# Substitutions in an antibody Fv directed at FliT

The target is the flagellar protein FliT from Gammaproteobacteria. Every structure and outcome here is computed, so the rankings reflect predictions rather than measured affinities.

Target sequence: MSVIPASFTSLVRTRRSLEKAYQSGDWESVREVDVLLGDCLNRAFDDSDRDTTVLIEELEKVLRLYANIVSTLPVQGVAADLKIGNTLQNNPPLD

Starting design: VH: QVQLQQSGPRLVRPSQTLSLTCAISGDSVTSSTAGWSWIRQSPSRGLEWLGRTSYRRRWRNDYAVSVKSRITVNPDTSRNQFTLQLNSVTPEDTALYYCARDDLIKDPLDIWGQGTLVTVSS VL: QSALTQPASVSGSPGQSITISCTGTSSDDDYLALVSWYQQHPDKAPKVLLYENSSRASGVSSRFSGSKSGNTASLTISGLQAEDQADYHCSSGFFDDPRVFGGGTKLTVL

Structure prediction before any mutation:
């Protein structure tokens, strides 16, 4: 029976925290959580115990959340400060 | 090696402000993966987390609901320390106070200060 | 989620294994909780034993192990020794959530 890696749990919790900050319009918290989410993604993908299918599903949720964040940010400067958001702007998903 | 050294008065009168200091060695109060927390312990309440200051792009403070109206946790980057200020204390604030380093990513309180017993009485 | 429940006390004889439970309130967030465990000897500060449910802190004996299933985390101490007699606390939190502690468990080594 597989144990859920703590690195995956941290990723999911951090994504939920980002989503909460976004939904409440708390842009300072969005910027703060963005820093931690990057570290959580790196840990989860580097974890030798990862379940790649489940991890990719979670990544899809993260990408969808960032697409929403980027599309609703009122100031270019705030979007430019986001680590993951910069990745989305430079490498847009799917054509 | 990271160490936390606490200082501050051990006796505080009711209605006054309790102030404690935690000096950090071996790490920086501005470390982006660390939070700097205050916890207290009493026989009636056990361990109780009070609040945290952390630096991620800006300073952020998080406080327990039970003390939110009375607490301030302040970093001091020039002295590499952080302080607890708890206003309007009552005898119910009598406790053993600890500072601790919070790992913001992995979650534990991995380094603790030595503890300061603070008595609030007339 | 506001509280973690631990048994008030447990006991065991030298060489035995014991397990201390830490149960949160039922919710989806309890499934995702990351639990840390602390040992506290009399008149000393707590010391972290485990974090992320099962990871041992530096210098902690492999006699200490942890697991989590659903909303219940467990600390298991194998090969009990006299010096394991202490209070044990579980805790859960996250960078944007208030940290909570269990009520603590007094372990007596008989």
């Amino acid at each position: 029976m597989s144990v859920i890696p703590a690195s995956f749990t941290s990723l999911v919790r951090t994504r939920r925290s980002l989503e909460k900050a976004y939904q409440s319009g708390d842009w300072e918290s969005v910027r703060e959580v963005d820093v931690l989410l990057g570290d959580c993604l790196n840990r989860a993908f580097d974890d030798s115990d990862r379940d790649t299918t489940v991890l990719i599903e979670e990544l899809e949720k993260v990408l969808r959340l960032y697409a929403n964040i980027v599309s609703t940010l009122p100031v270019q400067g705030v979007a430019a400060d986001l680590k993951i958001g910069n990745t989305l702007q430079n490498n847009p998903p799917l054509d | 090696q990271v160490q936390l050294q606490q200082s501050g008065p051990r006796l505080v009168r009711p209605s006054q402000t309790l102030s404690l200091t935690c000096a950090i060695s071996g790490d920086s109060v501005t470390s982006s993966t660390a939070g700097w927390s205050w916890i207290r312990q009493s026989p009636s309440r056990g361990l109780e987390w009070l609040g945290r200051t952390s630096y991620r792009r800006r300073w952020r403070n998080d406080y327990a609901v039970s003390v939110k109206s009375r607490i301030t946790v302040n970093p001091d980057t020039s002295r590499n320390q952080f302080t607890l200020q708890l206003n309007s204390v009552t005898p119910e604030d009598t406790a053993l106070y600890y500072c601790a380093r919070d790992d913001l990513i992995k979650d534990p309180l991995d380094i603790w200060g030595q503890g300061t017993l603070v008595t609030v009485s007339s | 989620q506001s509280a973690l429940t631990q048994p008030a006390s447990v006991s065991g004889s030298p060489g035995q294994s014991i397990t201390i439970s830490c149960t949160g309130t039922s919710s989806d967030d309890d499934y995702l909780a990351l639990v840390s465990w602390y040992q506290q000897h009399p008149d000393k500060a707590p010391k972290v034993l485990l974090y992320e449910n099962s990871s041992r802190a530096s210098g902690v004996s492999s006699r200490f192990s942890g697991s989590k299933s659903g909303n219940t985390a467990s600390l298991t101490i194998s090969g009990l020794q006299a010096e394991d007699q202490a209070d044990y606390h579980c805790s859960s939190g996250f960078f944007d959530d208030p940290r909570v502690f269990g009520g603590g468990t007094k372990l007596t080594v008989l």

Binder residues are labelled HC (heavy chain) or LC (light chain), and unlabelled residues belong to FliT. Numbering is sequential along each chain.

The starting design sits against FliT's helices. HC Arg56, HC Arg58 and HC Arg60, all in CDR-H2, form salt bridges with Glu32. HC Ile105 and LC Phe95 meet at Leu36, while LC Leu32, LC Leu34 and LC Phe94 lie along the stretch from Ala6 to Thr14. LC Glu52 pairs with Arg43.

1. Tyrosine goes in place of HC Arg57, which touches Arg31, Val35 and Asp81, and tryptophan in place of LC Gly93, which grazes Arg13. The variant ranks far worse than the start and has no reliable pose. One possibility is that the glycine's site cannot hold a bulky ring.

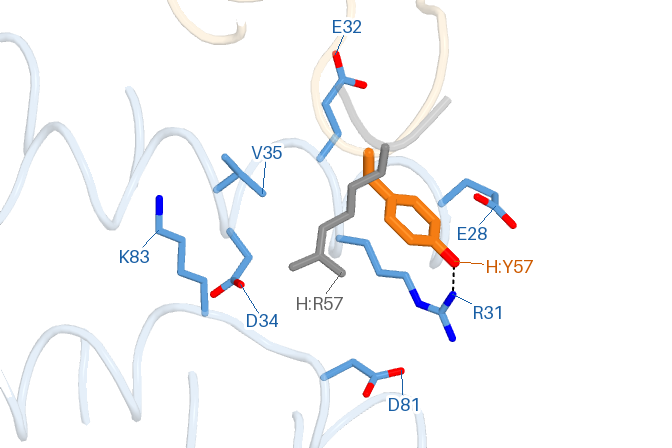
Tyrosine (orange) in place of HC Arg57 (gray), with FliT's Arg31, Val35 and Asp81 (blue). Here and below, any dashes link polar atoms that lie close in one sampled model; a bond that most other predictions lack is treated as absent in the text.

2. This trial puts serine in place of HC Arg57, beside Arg31, and arginine in place of LC Asp97, which pairs with Arg13. It scores above the start and becomes the working design. HC Ser57 still touches Arg31, and LC Arg97 hydrogen-bonds to Ser17 but brings positive charge near Arg13. Relief of repulsion at Arg31 may outweigh that cost, though neither substitution is tested alone.

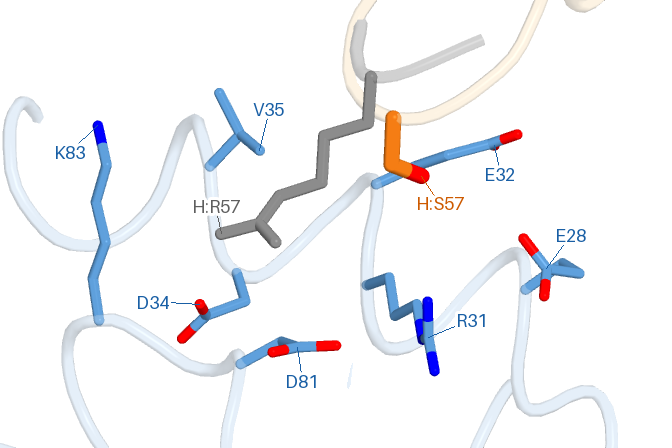
Serine in place of HC Arg57, with Arg31, Val35 and Asp81.

3. Proline goes in place of HC Arg56 and glutamine in place of HC Arg58. Both arginines pair with Glu32, and the first also hydrogen-bonds to its backbone. The result ranks worse than the working design. HC Gln58 hydrogen-bonds to Glu28 and Glu32, while HC Pro56 only rests against Glu32 and Leu36. Proline's rigid backbone may suit this loop poorly.

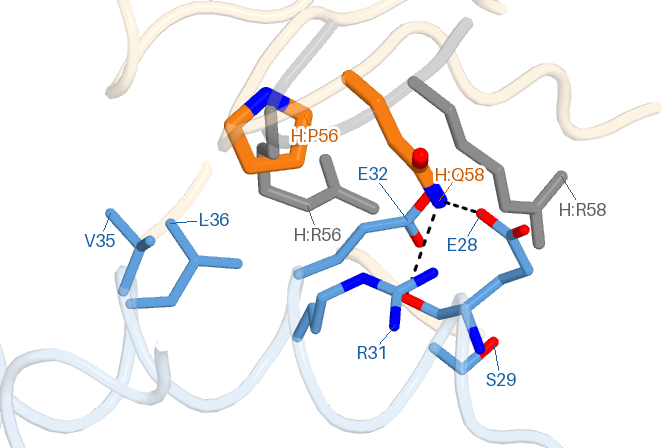
Proline in place of HC Arg56 and glutamine in place of HC Arg58, with Glu28 and Glu32.

4. Methionine in place of HC Ser32, which brushes Val35 and Leu36, accompanies tyrosine in place of HC Arg58, which contacts Glu28 and Glu32. This is a poorer predicted binder. HC Met32 reaches Val35, but HC Tyr58 finds no lasting partner, so losing touch with both glutamates may be the cost.

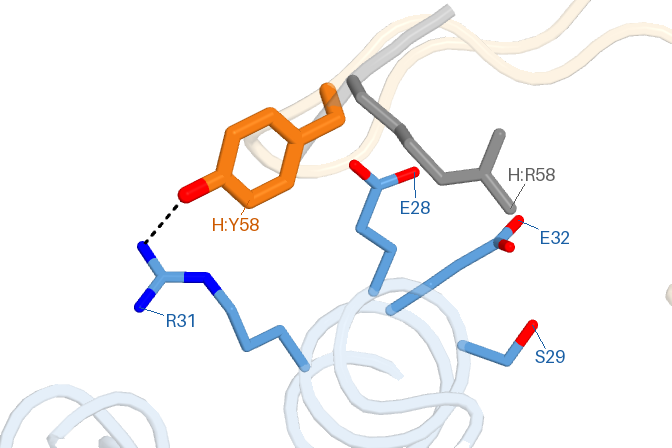
Tyrosine in place of HC Arg58, with Glu28 and Glu32.

5. Histidine goes in place of HC Arg56, which lies on Glu32, Val35 and Leu36, and leucine in place of HC Ile105, which touches Leu36, Asp39 and Cys40. The pair scores below the working design. HC Leu105 gains a backbone hydrogen bond to Ser10 but leaves Cys40, and HC His56 loses Val35 and the polar bonds to Glu32. A looser fit may be responsible.

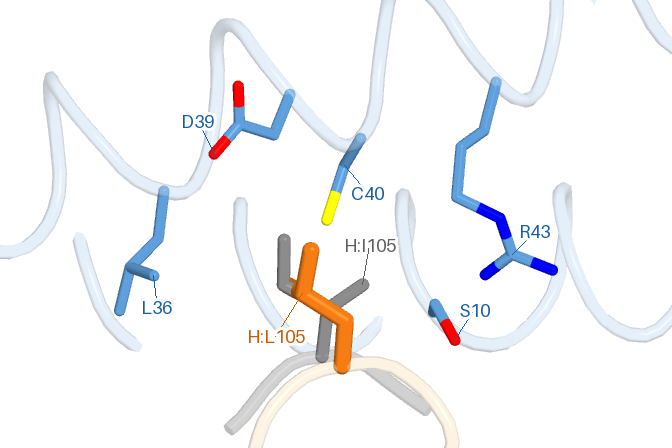
Leucine in place of HC Ile105, with Leu36, Asp39 and Cys40.

6. Next come methionine in place of HC Ala34, which has no stable target contact, and tyrosine in place of HC Ser57, beside Arg31. The ranking is about the same, and the working design stays. HC Tyr57 hydrogen-bonds to Arg31, while HC Met34 remains unengaged. Tolerance of this tyrosine points to LC Trp93 as the likelier problem in trial 1.

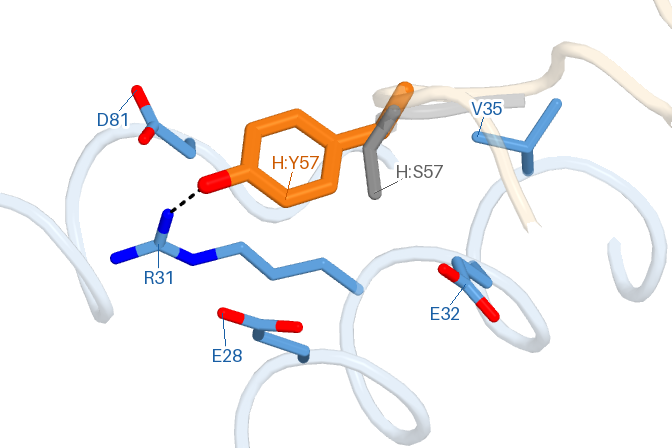
Tyrosine in place of HC Ser57, with Arg31.

7. Leucine in place of HC Arg56 and serine in place of HC Arg58 alter two partners of Glu32. The variant scores about level with the working design and is not kept. HC Leu56 lies against Glu32 and Leu36, and HC Ser58 hydrogen-bonds to Glu28. These two salt bridges therefore seem dispensable when the replacements fit.

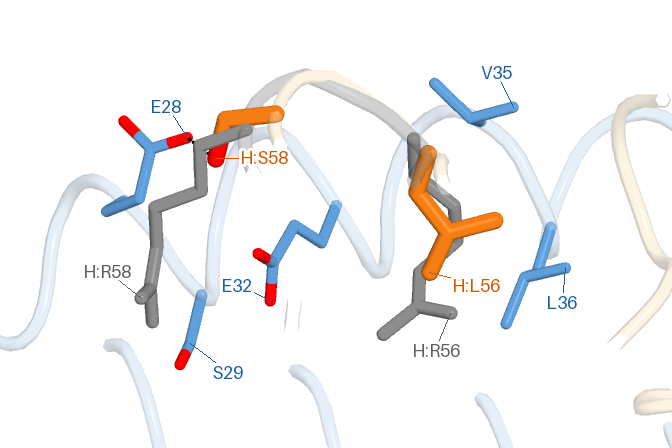
Leucine in place of HC Arg56 and serine in place of HC Arg58, with Glu28, Glu32 and Leu36.

8. Aspartate goes in place of HC Lys106, which leans on Arg43, and tryptophan in place of LC Glu52, which touches Ala6 and pairs with Arg43. The design ranks worse. HC Asp106 takes over the salt bridge, and LC Trp52 covers Ala6 and Ser7. The relocated charge may be a poor substitute for the original.

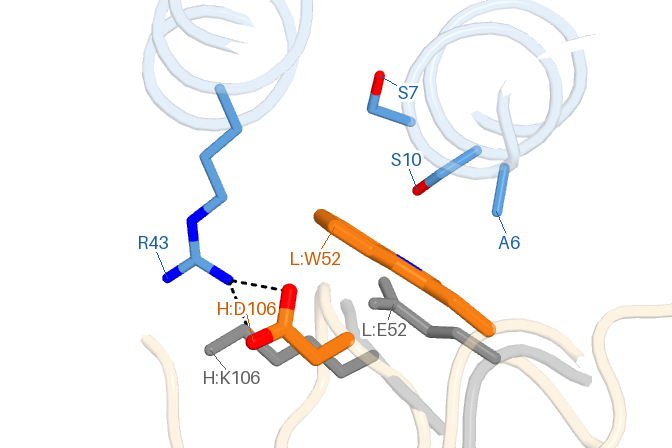
Tryptophan in place of LC Glu52 and aspartate in place of HC Lys106, with Ala6 and Arg43.

9. Methionine in place of the noncontacting HC Ala34 now joins glutamate in place of HC Lys106, beside Arg43. This scores below the working design. HC Glu106 forms a salt bridge with Arg43, but LC Gly93 loses a backbone hydrogen bond to Arg13. Since trial 6 tolerates the methionine, suspicion falls on the glutamate, perhaps because Arg43 already has an acidic partner.

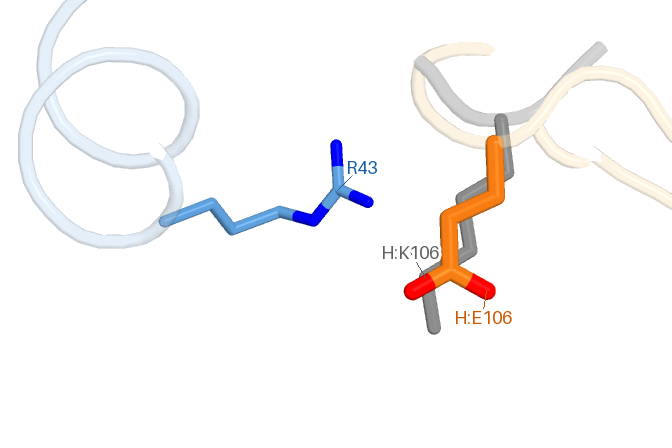
Glutamate in place of HC Lys106, with Arg43.

10. Aspartate goes in place of HC Ser32, at the edge of Val35 and Leu36, and tyrosine in place of HC Arg60, which bonds to Ser29 and Glu32. The variant scores far below the working design and cannot be placed with confidence. Adding an acid and removing a base plausibly both disfavor this acidic face.

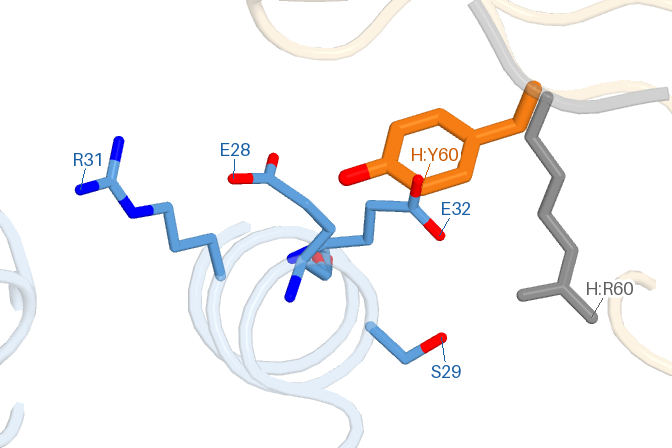
Tyrosine in place of HC Arg60, overlaid on the working design's pose, with Ser29 and Glu32.

11. Tyrosine in place of HC Arg58, a partner of Glu32, comes with histidine in place of LC Asp96, which hydrogen-bonds to Ser17. The result is a far poorer predicted binder. HC Tyr58 now touches Arg31, and LC His96 bonds to Ser29. Neighboring CDR-L3 contacts with Arg13 and Thr14 also go, suggesting that the binder shifts.

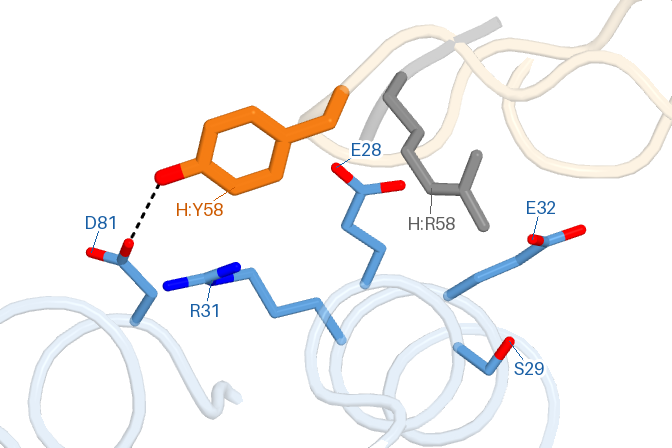
Tyrosine in place of HC Arg58, with Glu28, Arg31 and Glu32.

12. Asparagine goes in place of HC Pro108 and glycine in place of LC Pro98. Neither proline consistently touches FliT. The variant ranks better and becomes the working design. The new residues also stay off the target, while LC Leu34 gains contact with Ser10 and LC Arg97 loses its bond to Ser17. These contacts do not clearly explain the gain, though freer CDR3 loops might.

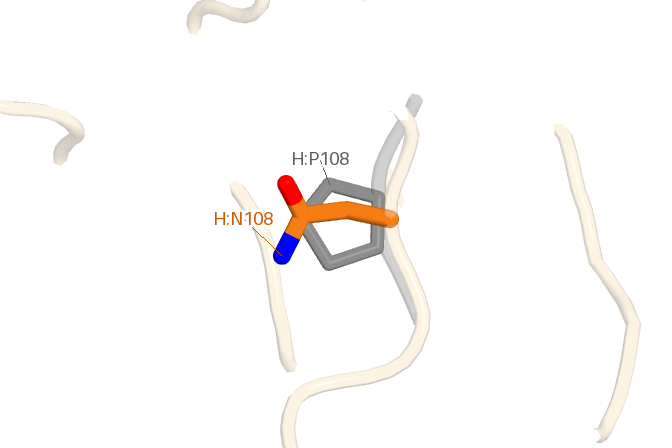
Asparagine in place of HC Pro108, with no FliT residue close enough to draw.

13. This trial puts tyrosine in place of LC Val35, which lacks a regular target partner, and histidine in place of LC Phe95, which nestles among Thr14, Ser17, Val33 and Leu36. It ranks worse than the new working design. LC Tyr35 adds no contact, and LC His95 hydrogen-bonds to Thr14 but packs only against Val33 and Leu36. The more polar ring probably fills this site less well.

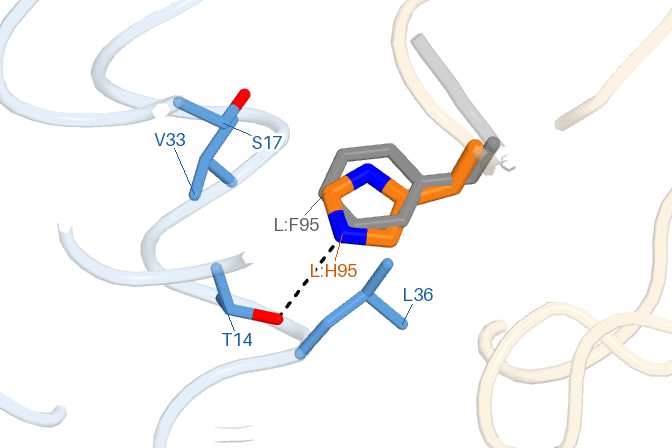
Histidine in place of LC Phe95, with Thr14, Ser17, Val33 and Leu36.

14. Histidine in place of LC Phe95, in that same site, is paired with methionine in place of the noncontacting HC Ala34. The variant scores below the working design. LC His95 repeats its contacts, and HC Met34 makes none. Two losses with different companions strengthen the case for phenylalanine.

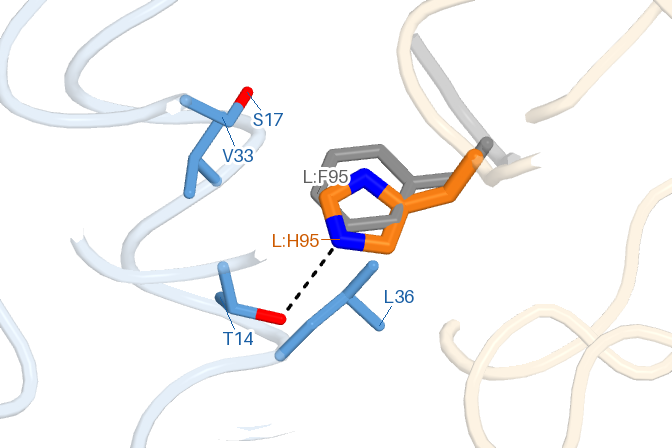
Histidine in place of LC Phe95, among Thr14, Ser17, Val33 and Leu36.

15. Valine goes in place of HC Ile105, which now touches Leu36, Asp39 and Arg43, and proline in place of LC Phe94, which covers Arg13 and Thr14. This ranks far worse, with no dependable pose. Shrinking two nonpolar contacts may remove too much packing, or proline may distort CDR-L3.

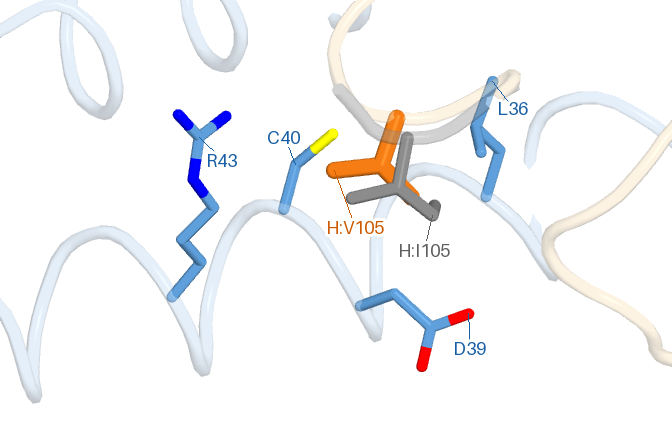
Valine in place of HC Ile105, with Leu36, Asp39 and Arg43.

16. Glutamine goes in place of both HC Leu104, which skims Leu36, and LC Leu34, which lies on Ala6, Thr9 and Ser10. The result is a better predicted binder and is kept. HC Gln104 remains peripheral, while LC Gln34 retains Thr9 and hydrogen-bonds to Ser10, as LC Glu52 now does too. These bonds may explain the gain despite HC Arg56 losing its salt bridge, but neither substitution is isolated.

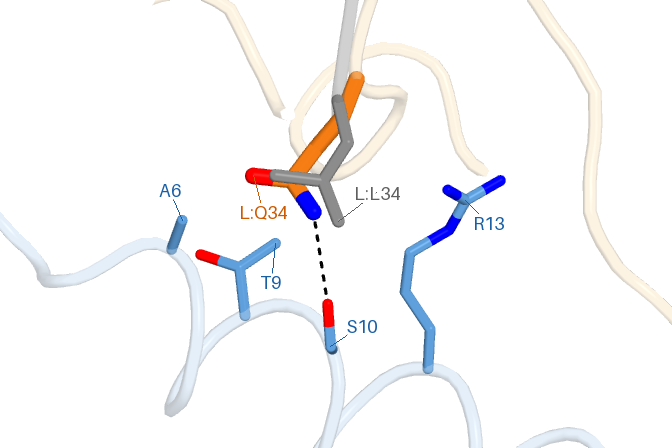
Glutamine in place of LC Leu34, with Ala6, Thr9 and Ser10.

The design from trial 16 is the best overall, ranking far better than the start with a confidently predicted interface. It carries HC Ser57, HC Gln104, HC Asn108, LC Gln34, LC Arg97 and LC Gly98.

Final design: VH: QVQLQQSGPRLVRPSQTLSLTCAISGDSVTSSTAGWSWIRQSPSRGLEWLGRTSYRSRWRNDYAVSVKSRITVNPDTSRNQFTLQLNSVTPEDTALYYCARDDQIKDNLDIWGQGTLVTVSS VL: QSALTQPASVSGSPGQSITISCTGTSSDDDYLAQVSWYQQHPDKAPKVLLYENSSRASGVSSRFSGSKSGNTASLTISGLQAEDQADYHCSSGFFDRGRVFGGGTKLTVL

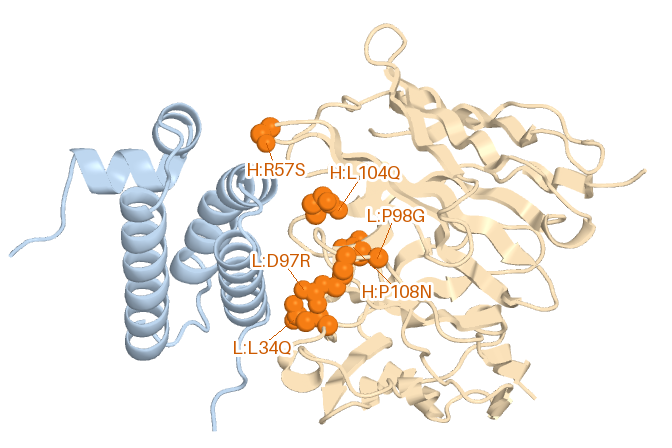
The final complex, with FliT pale blue, the binder pale orange and side chains that differ from the start as orange spheres.

Against FliT, the predictions favor a nonpolar center: LC Phe94 on Arg13 and Thr14, LC Phe95 against Val33 and Leu36, and HC Ile105 on Leu36. Around it they favor polar partners, with HC Arg60 at Glu32, LC Glu52 at Arg43, LC Asp96 at Ser17 and LC Gln34 at Ser10. An uncharged residue at HC 57 appears to suit Arg31. HC Arg56 and HC Arg58 can give way together to leucine and serine, and replacing the prolines at HC 108 and LC 98 together is favored.

The predictions argue against tyrosine at HC 58, an acid at HC 106, histidine at LC 95 and probably bulk at LC 93. Because every trial pairs two substitutions, these single-position preferences remain inferences.